# A nanobody against an ABM domain-containing protein from Bacillales

Target sequence: MMKLQVALFNWLQIHIVSEQRPDDGAAKETVQFFETILKEDHQLTSFEACLDGSDERYVITYWRDEEMSTEVFDREDAERLWQDIEANPKYNE

Starting nanobody sequence: QVQLQESGGGLVQPGGSLRLSCAASGSISIFILMGWYRQDPGKGRELVALIVLRDSTYYAGSVKGRFTISRDNAKNTVYLEMSSLKPEDTAVYYCNAKSFRRKPGDNNFWGQGTQVTVSS

The two are predicted to dock like this:
């Protein structure tokens, strides 16, 4: 079973890609894959991500039933996957 | 096109080790997921191990601590190091990979399978 922090980071990375590439069906399917892991393996009921006030970190707010928690990831780390895809034009063909 | 080619299967005694390899050919160098599934005759494929995005790993409970997945991004190859093998690990092992694509089409690739047999 994937640890929660790892699942959240993977979800965040692909969520960013899917937001930047709304027509990429594979990215969308992969977001759904990680969302299933978060919901079924970790019993999360909802979760969302936003940049913090410095625009240098992503904050994920998530709920397990009534309990709210947060997890924080460096923006540069979270966006690196998208930047790698953007730099390689064959993924736009 | 993407093609996955598996190798490294074979016959091994209980307690033995094997290393499976899956080389991805084609122009795609970034995969969302790469991993290994296994299948007994007449059953569905069971997830064994994944390497997610760059280096995050996941293992089925039955193999955790005994199997290690890794990848070599320069060779576009994923490996499964199997140790402490048991007869219940006997199966056909399949490599799987998913890629990014804007165009509609196949984004999910499977290898041909490689037989692993653990028997005395």
């Amino acid at each position: 079973m994937m640890k929660l922090q790892v699942a959240l980071f993977n979800w965040l990375q692909i969520h960013i890609v899917s937001e930047q590439r709304p027509d990429d069906g594979a990215a969308k399917e992969t977001v759904q894959f990680f969302e299933t892991i978060l919901k079924e393996d970790h019993q999360l009921t909802s979760f969302e991500a936003c940049l913090d006030g410095s625009d240098e970190r992503y904050v994920i707010t998530y709920w397990r039933d009534e309990e709210m928690s947060t997890e924080v990831f460096d923006r540069e780390d979270a966006e690196r996957l998208w930047q790698d895809i953007e730099a390689n034009p064959k993924y736009n063909e | 096109q993407v093609q996955l080619q598996e190798s490294g299967g074979g016959l091994v005694q209980p307690g033995g080790s094997l290393r499976l390899s899956c080389a991805a050919s084609g122009s795609i160098s970034i995969f969302i997921l790469m991993g290994w599934y296994r299948q007994d005759p007449g059953k569905g494929r069971e997830l064994v191990a994944l390497i997610v995005l760059r280096d995050s790993t996941y293992y089925a409970g039955s193999v955790k601590g005994r199997f290690t997945i890794s990848r070599d991004n320069a060779k576009n190859t994923v490996y499964l190091e199997m140790s402490s093998l048991k007869p219940e690990d006997t199966a056909v092992y399949y490599c799987n990979a998913k890629s990014f694509r804007r165009k509609p089409g196949d984004n999910n690739f499977w290898g041909q399978g490689t037989q692993v047999t653990v028997s005395s």

The site on this ABM domain-containing protein is mostly helical. The nanobody's CDR1 lies against target Tyr91, CDR2 meets target Phe33 and Phe34, and CDR3 reaches a hydrophobic patch around target Ile14 and Ile85 and the polar stretch at target Arg21 and Asp23. Numbering is sequential along each chain, without an antibody scheme.

All structures and binding effects are computed, plausible estimates rather than measurements. Each design modifies the working design, the best so far, and every replacement is in the nanobody.

Design 1. The replacements are p.Ile30Leu (CDR1), p.Arg54Tyr (CDR2) and p.Arg102Ala (CDR3). Ile30 touches target Asp84 and Tyr91, while the arginines form salt bridges with target Asp84 and Asp23, respectively. Against the working design, the variant likely ties on predicted binding and is set aside. Tyr54 hydrogen-bonds to target Asp84 and meets Leu81, whereas Ala102 makes only glancing contact. Relief from the like charge of target Arg21 may offset the lost bridges.

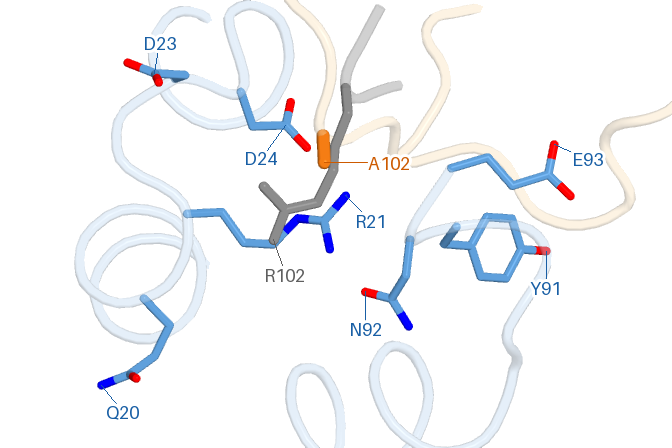
The p.Arg102Ala replacement near target Arg21 and Asp23, with the old side chain gray, the new one orange and target residues blue. Here and below, any dashes link polar atoms that lie close in one sampled model; a bond that most other predictions lack is treated as absent in the text.

Design 2. Here p.Ser27Tyr (CDR1) joins p.Val52Asp and p.Tyr59Arg (CDR2). The Ser27 backbone hydrogen-bonds to target Lys90, Val52 rests on target Phe34, and Tyr59 has no steady partner. In silico, affinity declines relative to the working design. No reliable complex emerges, but a carboxylate pressed against an aromatic ring is a plausible liability.

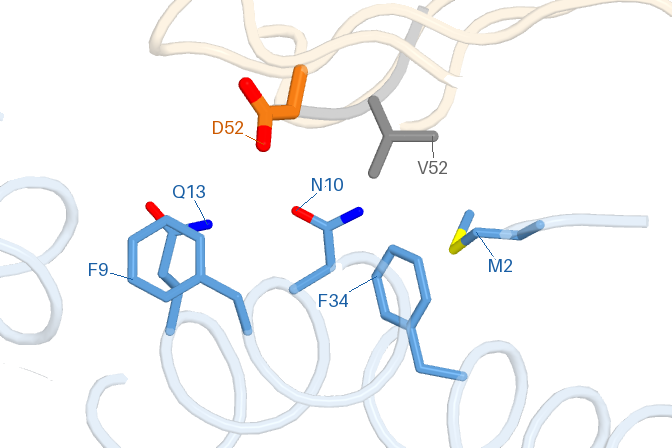
The p.Val52Asp replacement near target Asn10 and Phe34.

Design 3. In CDR3, p.Arg101Lys and p.Asn107Tyr replace residues that only graze the target, the first at Asp24 and Gly25, the second at Ala26. The pair greatly improves predicted binding and enters the working design. The Lys101 backbone hydrogen-bonds to target Asp24, and Tyr107 covers target Gly25, Ala26 and Glu29, hydrogen-bonding to the last. Small target residues probably leave room for a flat ring, though either replacement could supply the gain.

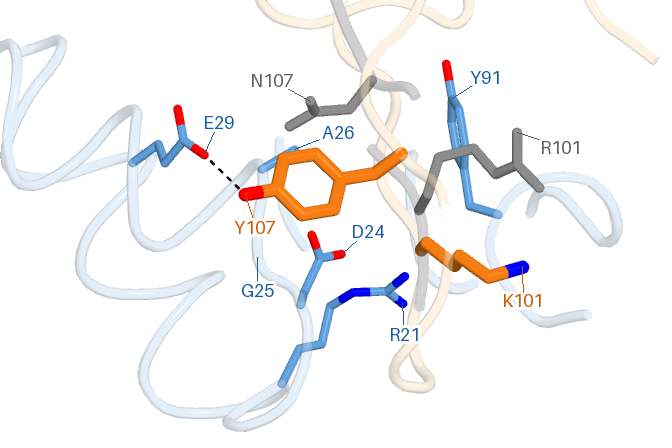
The p.Arg101Lys and p.Asn107Tyr replacements beside target Asp24, Gly25, Ala26 and Glu29.

Design 4. CDR3 receives p.Arg102Tyr and p.Pro104Arg. Arg102 now bridges to target Glu86 and hydrogen-bonds to target Tyr91 and Asn92, while Pro104 rests on target Asp23. Against the working design, the pair is expected to lose heavily on binding. Tyr102 lies along target Tyr91 to Glu93 without those polar bonds, and Arg104 finds no lasting partner. Removing proline may also loosen the loop.

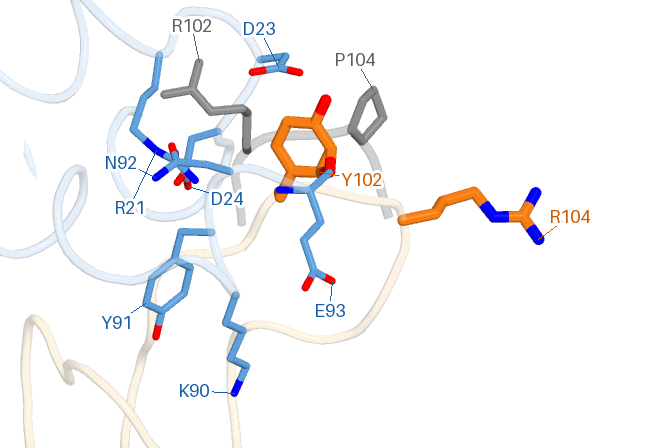
The p.Arg102Tyr and p.Pro104Arg replacements near target Asp23, Tyr91 and Asn92.

Design 5. The replacements p.Ile30Val, p.Leu50Ile and p.Phe100His involve all three CDRs. Ile30 touches target Tyr91, Leu50 touches target Phe33, and Phe100 sits among target Ile14, Val17, Ile85 and Tyr91. Computed affinity falls far below that of the working design, with no dependable binding geometry. Polar histidine seems ill suited to so hydrophobic a patch, although its effect is not isolated.

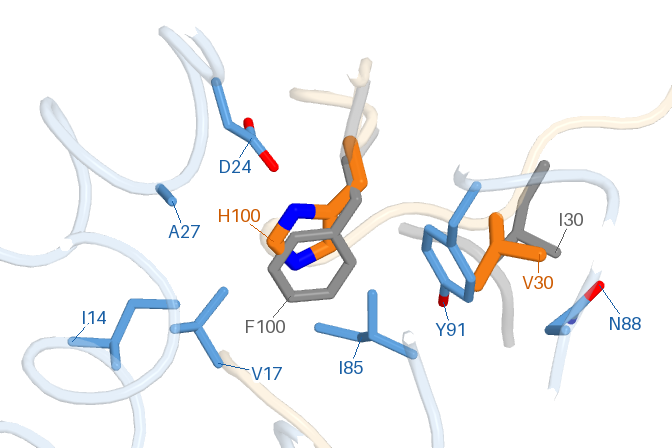
The p.Phe100His and p.Ile30Val replacements near target Ile14, Val17, Ile85 and Tyr91.

Design 6. Both p.Arg102His and p.Tyr107Lys fall in CDR3, where Arg102 pairs with target Glu86 and Tyr107 covers target Gly25, Ala26 and Glu29. Together they greatly weaken predicted binding, and the nanobody cannot be placed with confidence. Lysine could in principle pair with target Glu29, but it lacks the ring's broad face, and histidine lacks arginine's reach.

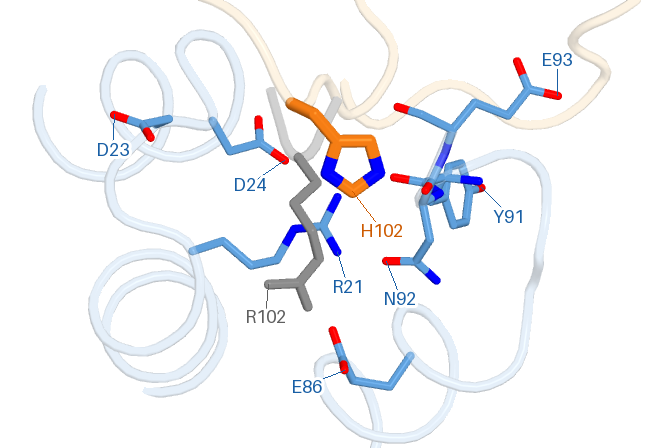
The p.Arg102His variant laid onto the earlier design's pose, near target Arg21, Glu86 and Asn92.

Design 7. This design combines p.Ile32Leu (CDR1), p.Ser56Thr (CDR2) and p.Ser99Arg (CDR3). Ile32 contacts target Ala26, Ala27 and Thr30, Ser56 hydrogen-bonds to target Asn10, and Ser99 only skims the surface. Against the working design, the set likely wins on predicted binding, and all three are kept. Leu32 shifts to target Ile85. Thr56 retains the hydrogen bond and adds packing against target Met2 and Phe34, presumably through its methyl group. Arg99 reaches target Glu93 and the Lys90 backbone. Any of these may contribute.

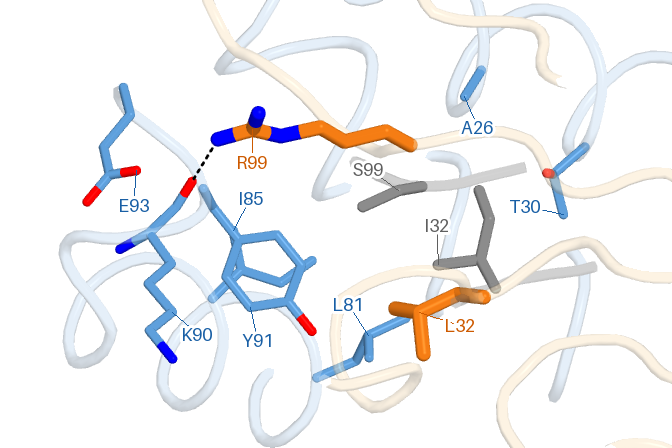
The p.Ile32Leu and p.Ser99Arg replacements near target Ile85, Lys90 and Glu93.

Design 8. The replacements are p.Leu53Ser (CDR2) and p.Phe100Tyr (CDR3). Leu53 nestles among target Asn10, Ile14, Thr30, Phe34 and Leu81, and Phe100 also touches target Ile14, along with Ala26 and Ala27. In silico, affinity drops below that of the working design. Ser53 has no stable contact, and Tyr100 leaves target Ile14 to lie against Ile85 and Tyr91. Both changes add polarity where the target probably prefers hydrocarbon.

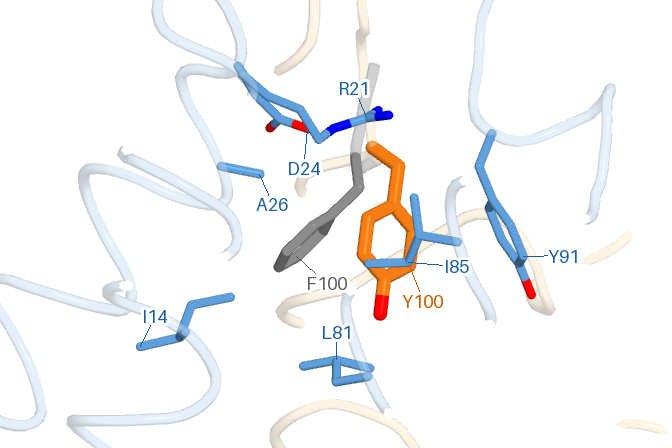
The p.Phe100Tyr replacement near target Ile14, Ile85 and Tyr91.

Design 9. Next come p.Leu53Asp (CDR2), p.Arg102Asn and p.Tyr107Thr (CDR3). They replace the leucine beside target Ile14 and Phe34, the arginine paired with target Glu86, and the ring over target Gly25 and Ala26. The combination sharply weakens predicted binding and yields no trustworthy complex. Burying a charge at position 53 is probably costly, and the shorter CDR3 side chains may compound the loss.

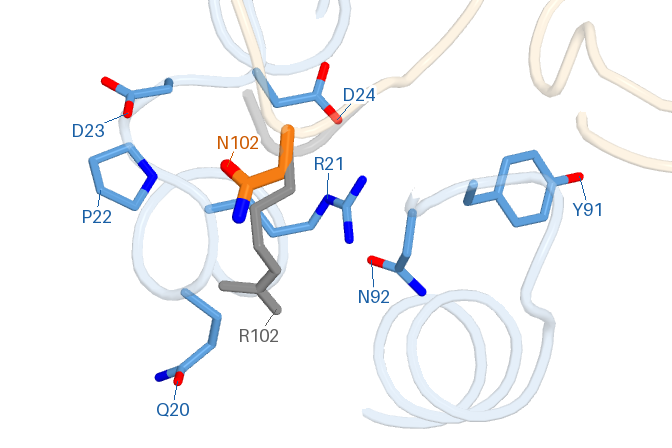
The p.Arg102Asn replacement near target Gln20, Arg21 and Asn92.

Design 10. The replacements p.Leu53Asn and p.Arg102Gln put neutral amides in place of the same leucine, beside target Ile14, and arginine, paired with target Glu86. Against the working design, the pair is predicted to lose by a wide margin. Asn53 merely brushes target Leu81, while Gln102 hydrogen-bonds to target Arg21 but forms no salt bridge. As with serine and aspartate, position 53 appears to miss leucine's nonpolar bulk.

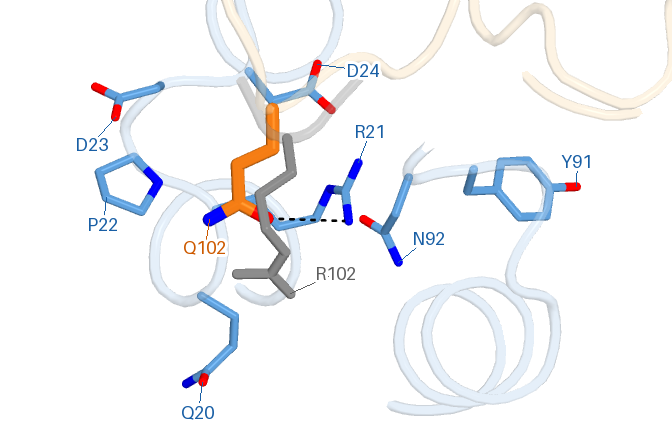
The p.Arg102Gln replacement near target Arg21 and Asp23.

Design 11. Here p.Tyr58Phe (CDR2) accompanies p.Lys98Arg and p.Arg102Tyr (CDR3). Tyr58 rests on target Phe33 and Ile37, Lys98 bridges to target Glu29, and Arg102 to target Glu86. Modelled affinity declines steeply relative to the working design. Without a credible pose the cause remains open: the first two changes are conservative, but the third again removes a charged contact.

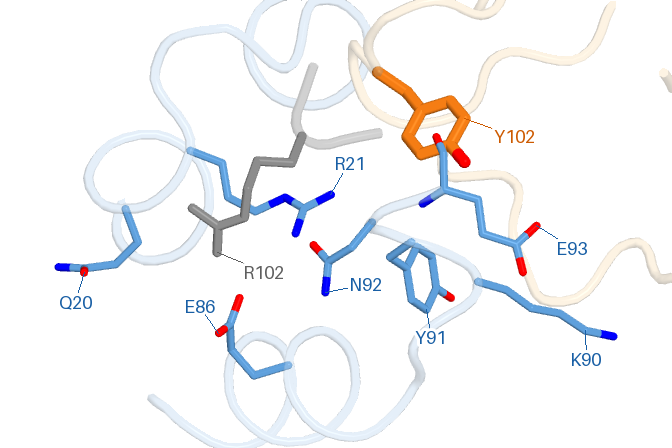
The p.Arg102Tyr variant laid onto the earlier design's pose, near target Arg21, Glu86 and Asn92.

Design 12. The replacements are p.Ile30Val (CDR1), at the contact with target Lys90 and Tyr91, and p.Arg54His (CDR2), at the salt bridge to target Asp84. They have essentially no effect on predicted binding and are not kept. Val30 retains both partners, while His54 has no steady one. The bridge thus seems to add little, and valine is an unlikely cause of the loss in design 5.

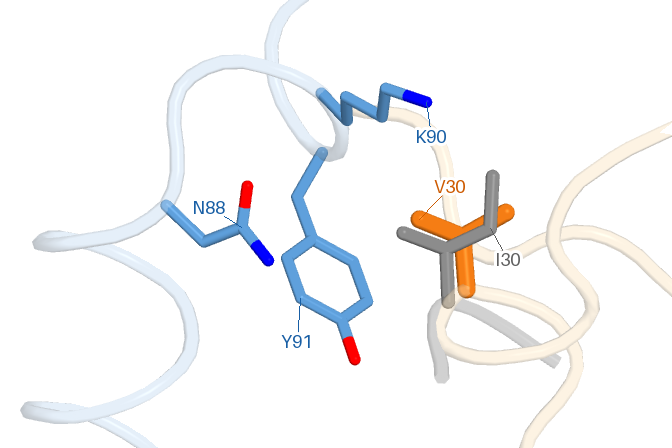
The p.Ile30Val replacement beside target Lys90 and Tyr91.

Design 13. In CDR1, p.Leu33Ser and p.Met34Val replace a leucine that grazes target Ala26, Glu29 and Thr30 and a methionine with no regular target contact. Against the working design, the pair is expected to win on binding, and both are carried forward. Neither new residue steadily touches the target, so direct contacts do not explain the gain. The loops may settle differently, since framework Leu47 now meets target Phe33 and Phe100 regains target Ile85.

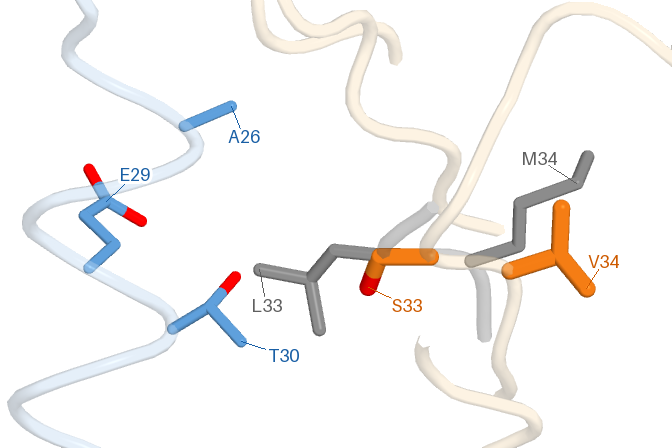
The p.Leu33Ser and p.Met34Val replacements with target Ala26, Glu29 and Thr30.

Design 14. This design pairs p.Ile30Met (CDR1) with p.Arg99His (CDR3). Ile30 contacts target Lys90 and Tyr91, and Arg99 bonds to target Glu93 and the Lys90 backbone. In silico, affinity is on par with the working design, which stays unchanged. Met30 holds the same partners, while His99 only skims target Asp24 and Ala26. The arginine's bonds appear dispensable, perhaps because water competes for them.

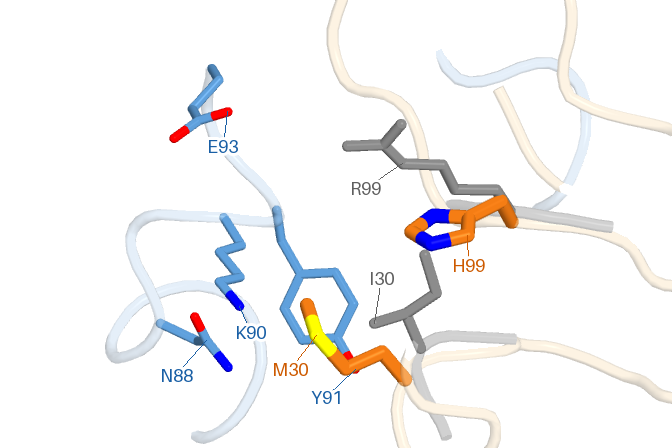
The p.Ile30Met and p.Arg99His replacements near target Lys90, Tyr91 and Glu93.

Design 15. The replacements are p.Thr57Ile (CDR2) and p.Lys103Gly (CDR3). Thr57 makes slight contact with target Met2, and Lys103 with target Asp23 and Glu93. The pair improves predicted binding and joins the working design. Ile57 remains marginal, but the Gly103 backbone hydrogen-bonds to target Asp23. Glycine's flexibility may let the loop approach more closely, though neither change is tested alone.

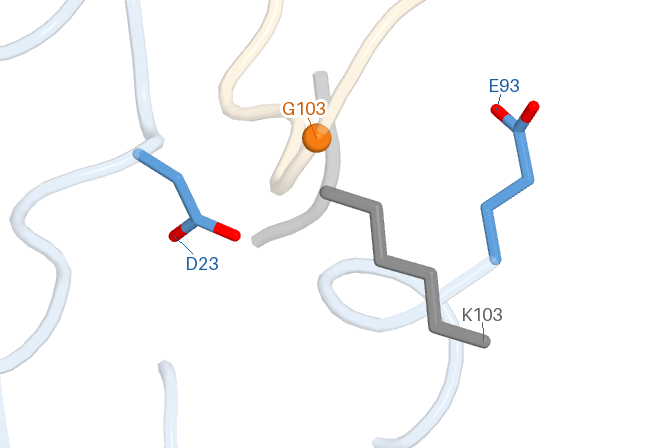
The p.Lys103Gly replacement near target Asp23 and Glu93.

Design 16. Here p.Ile30Leu (CDR1) joins p.Arg102Tyr and p.Tyr107Ile (CDR3). Ile30 touches target Lys90 and Tyr91, Arg102 now bridges to target Asp23, and Tyr107 hydrogen-bonds to target Glu29. Against the working design, the set likely loses on predicted binding. Leu30 keeps its partners, Tyr102 lies on target Arg21 and Asp23 without a salt bridge, and Ile107 covers target Gly25 and Ala26 but misses Glu29. The lost polar bonds probably account for the decline.

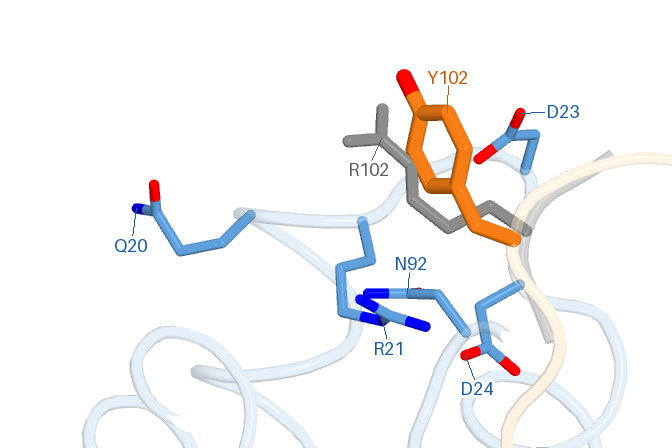
The p.Arg102Tyr replacement beside target Arg21 and Asp23.

The best overall is design 15, which accumulates the replacements of designs 3, 7 and 13 as well as its own. It is predicted to bind far better than the starting nanobody, with a confidently modelled interface.

Final nanobody sequence: QVQLQESGGGLVQPGGSLRLSCAASGSISIFLSVGWYRQDPGKGRELVALIVLRDTIYYAGSVKGRFTISRDNAKNTVYLEMSSLKPEDTAVYYCNAKRFKRGPGDYNFWGQGTQVTVSS

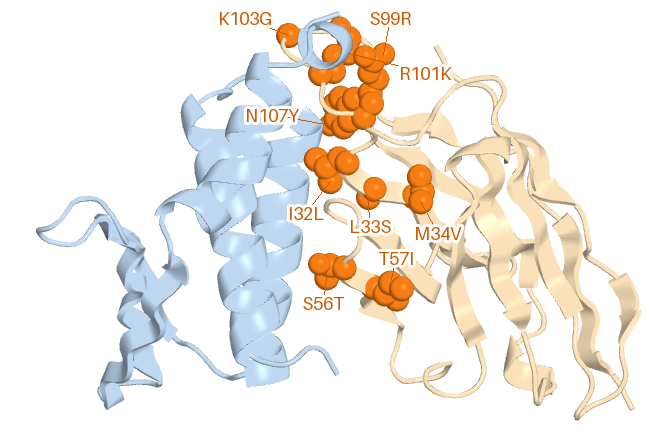
The whole final complex, with the target pale blue, the nanobody pale orange and side chains that differ from the start as orange spheres.

For this target, the predictions favor a hydrophobic center. Nanobody Phe100 meets target Ile14, Val17, Leu81, Ile85 and Tyr91, and nanobody Leu53 meets target Ile14 and Phe34. Nanobody Leu50, Val52 and Tyr58 cover the target's Phe33 and Phe34 face. Around this center, the favored nanobody has Tyr107 over target Gly25 and Ala26 and bonded to Glu29, Lys98 paired with that same glutamate, and Thr56 bonded to target Asn10. Its Lys101 and Gly103 offer backbone hydrogen bonds to target Asp24 and Asp23.

The predictions disfavor more polar side chains at nanobody positions 52, 53 and 100 and loss of the ring at 107, although each was tested alongside other changes. Arg102 is the safer choice, since every design replacing it fares worse except the early alanine variant. Position 30 accepts several nonpolar side chains, and the salt bridges from positions 54 and 99 appear optional.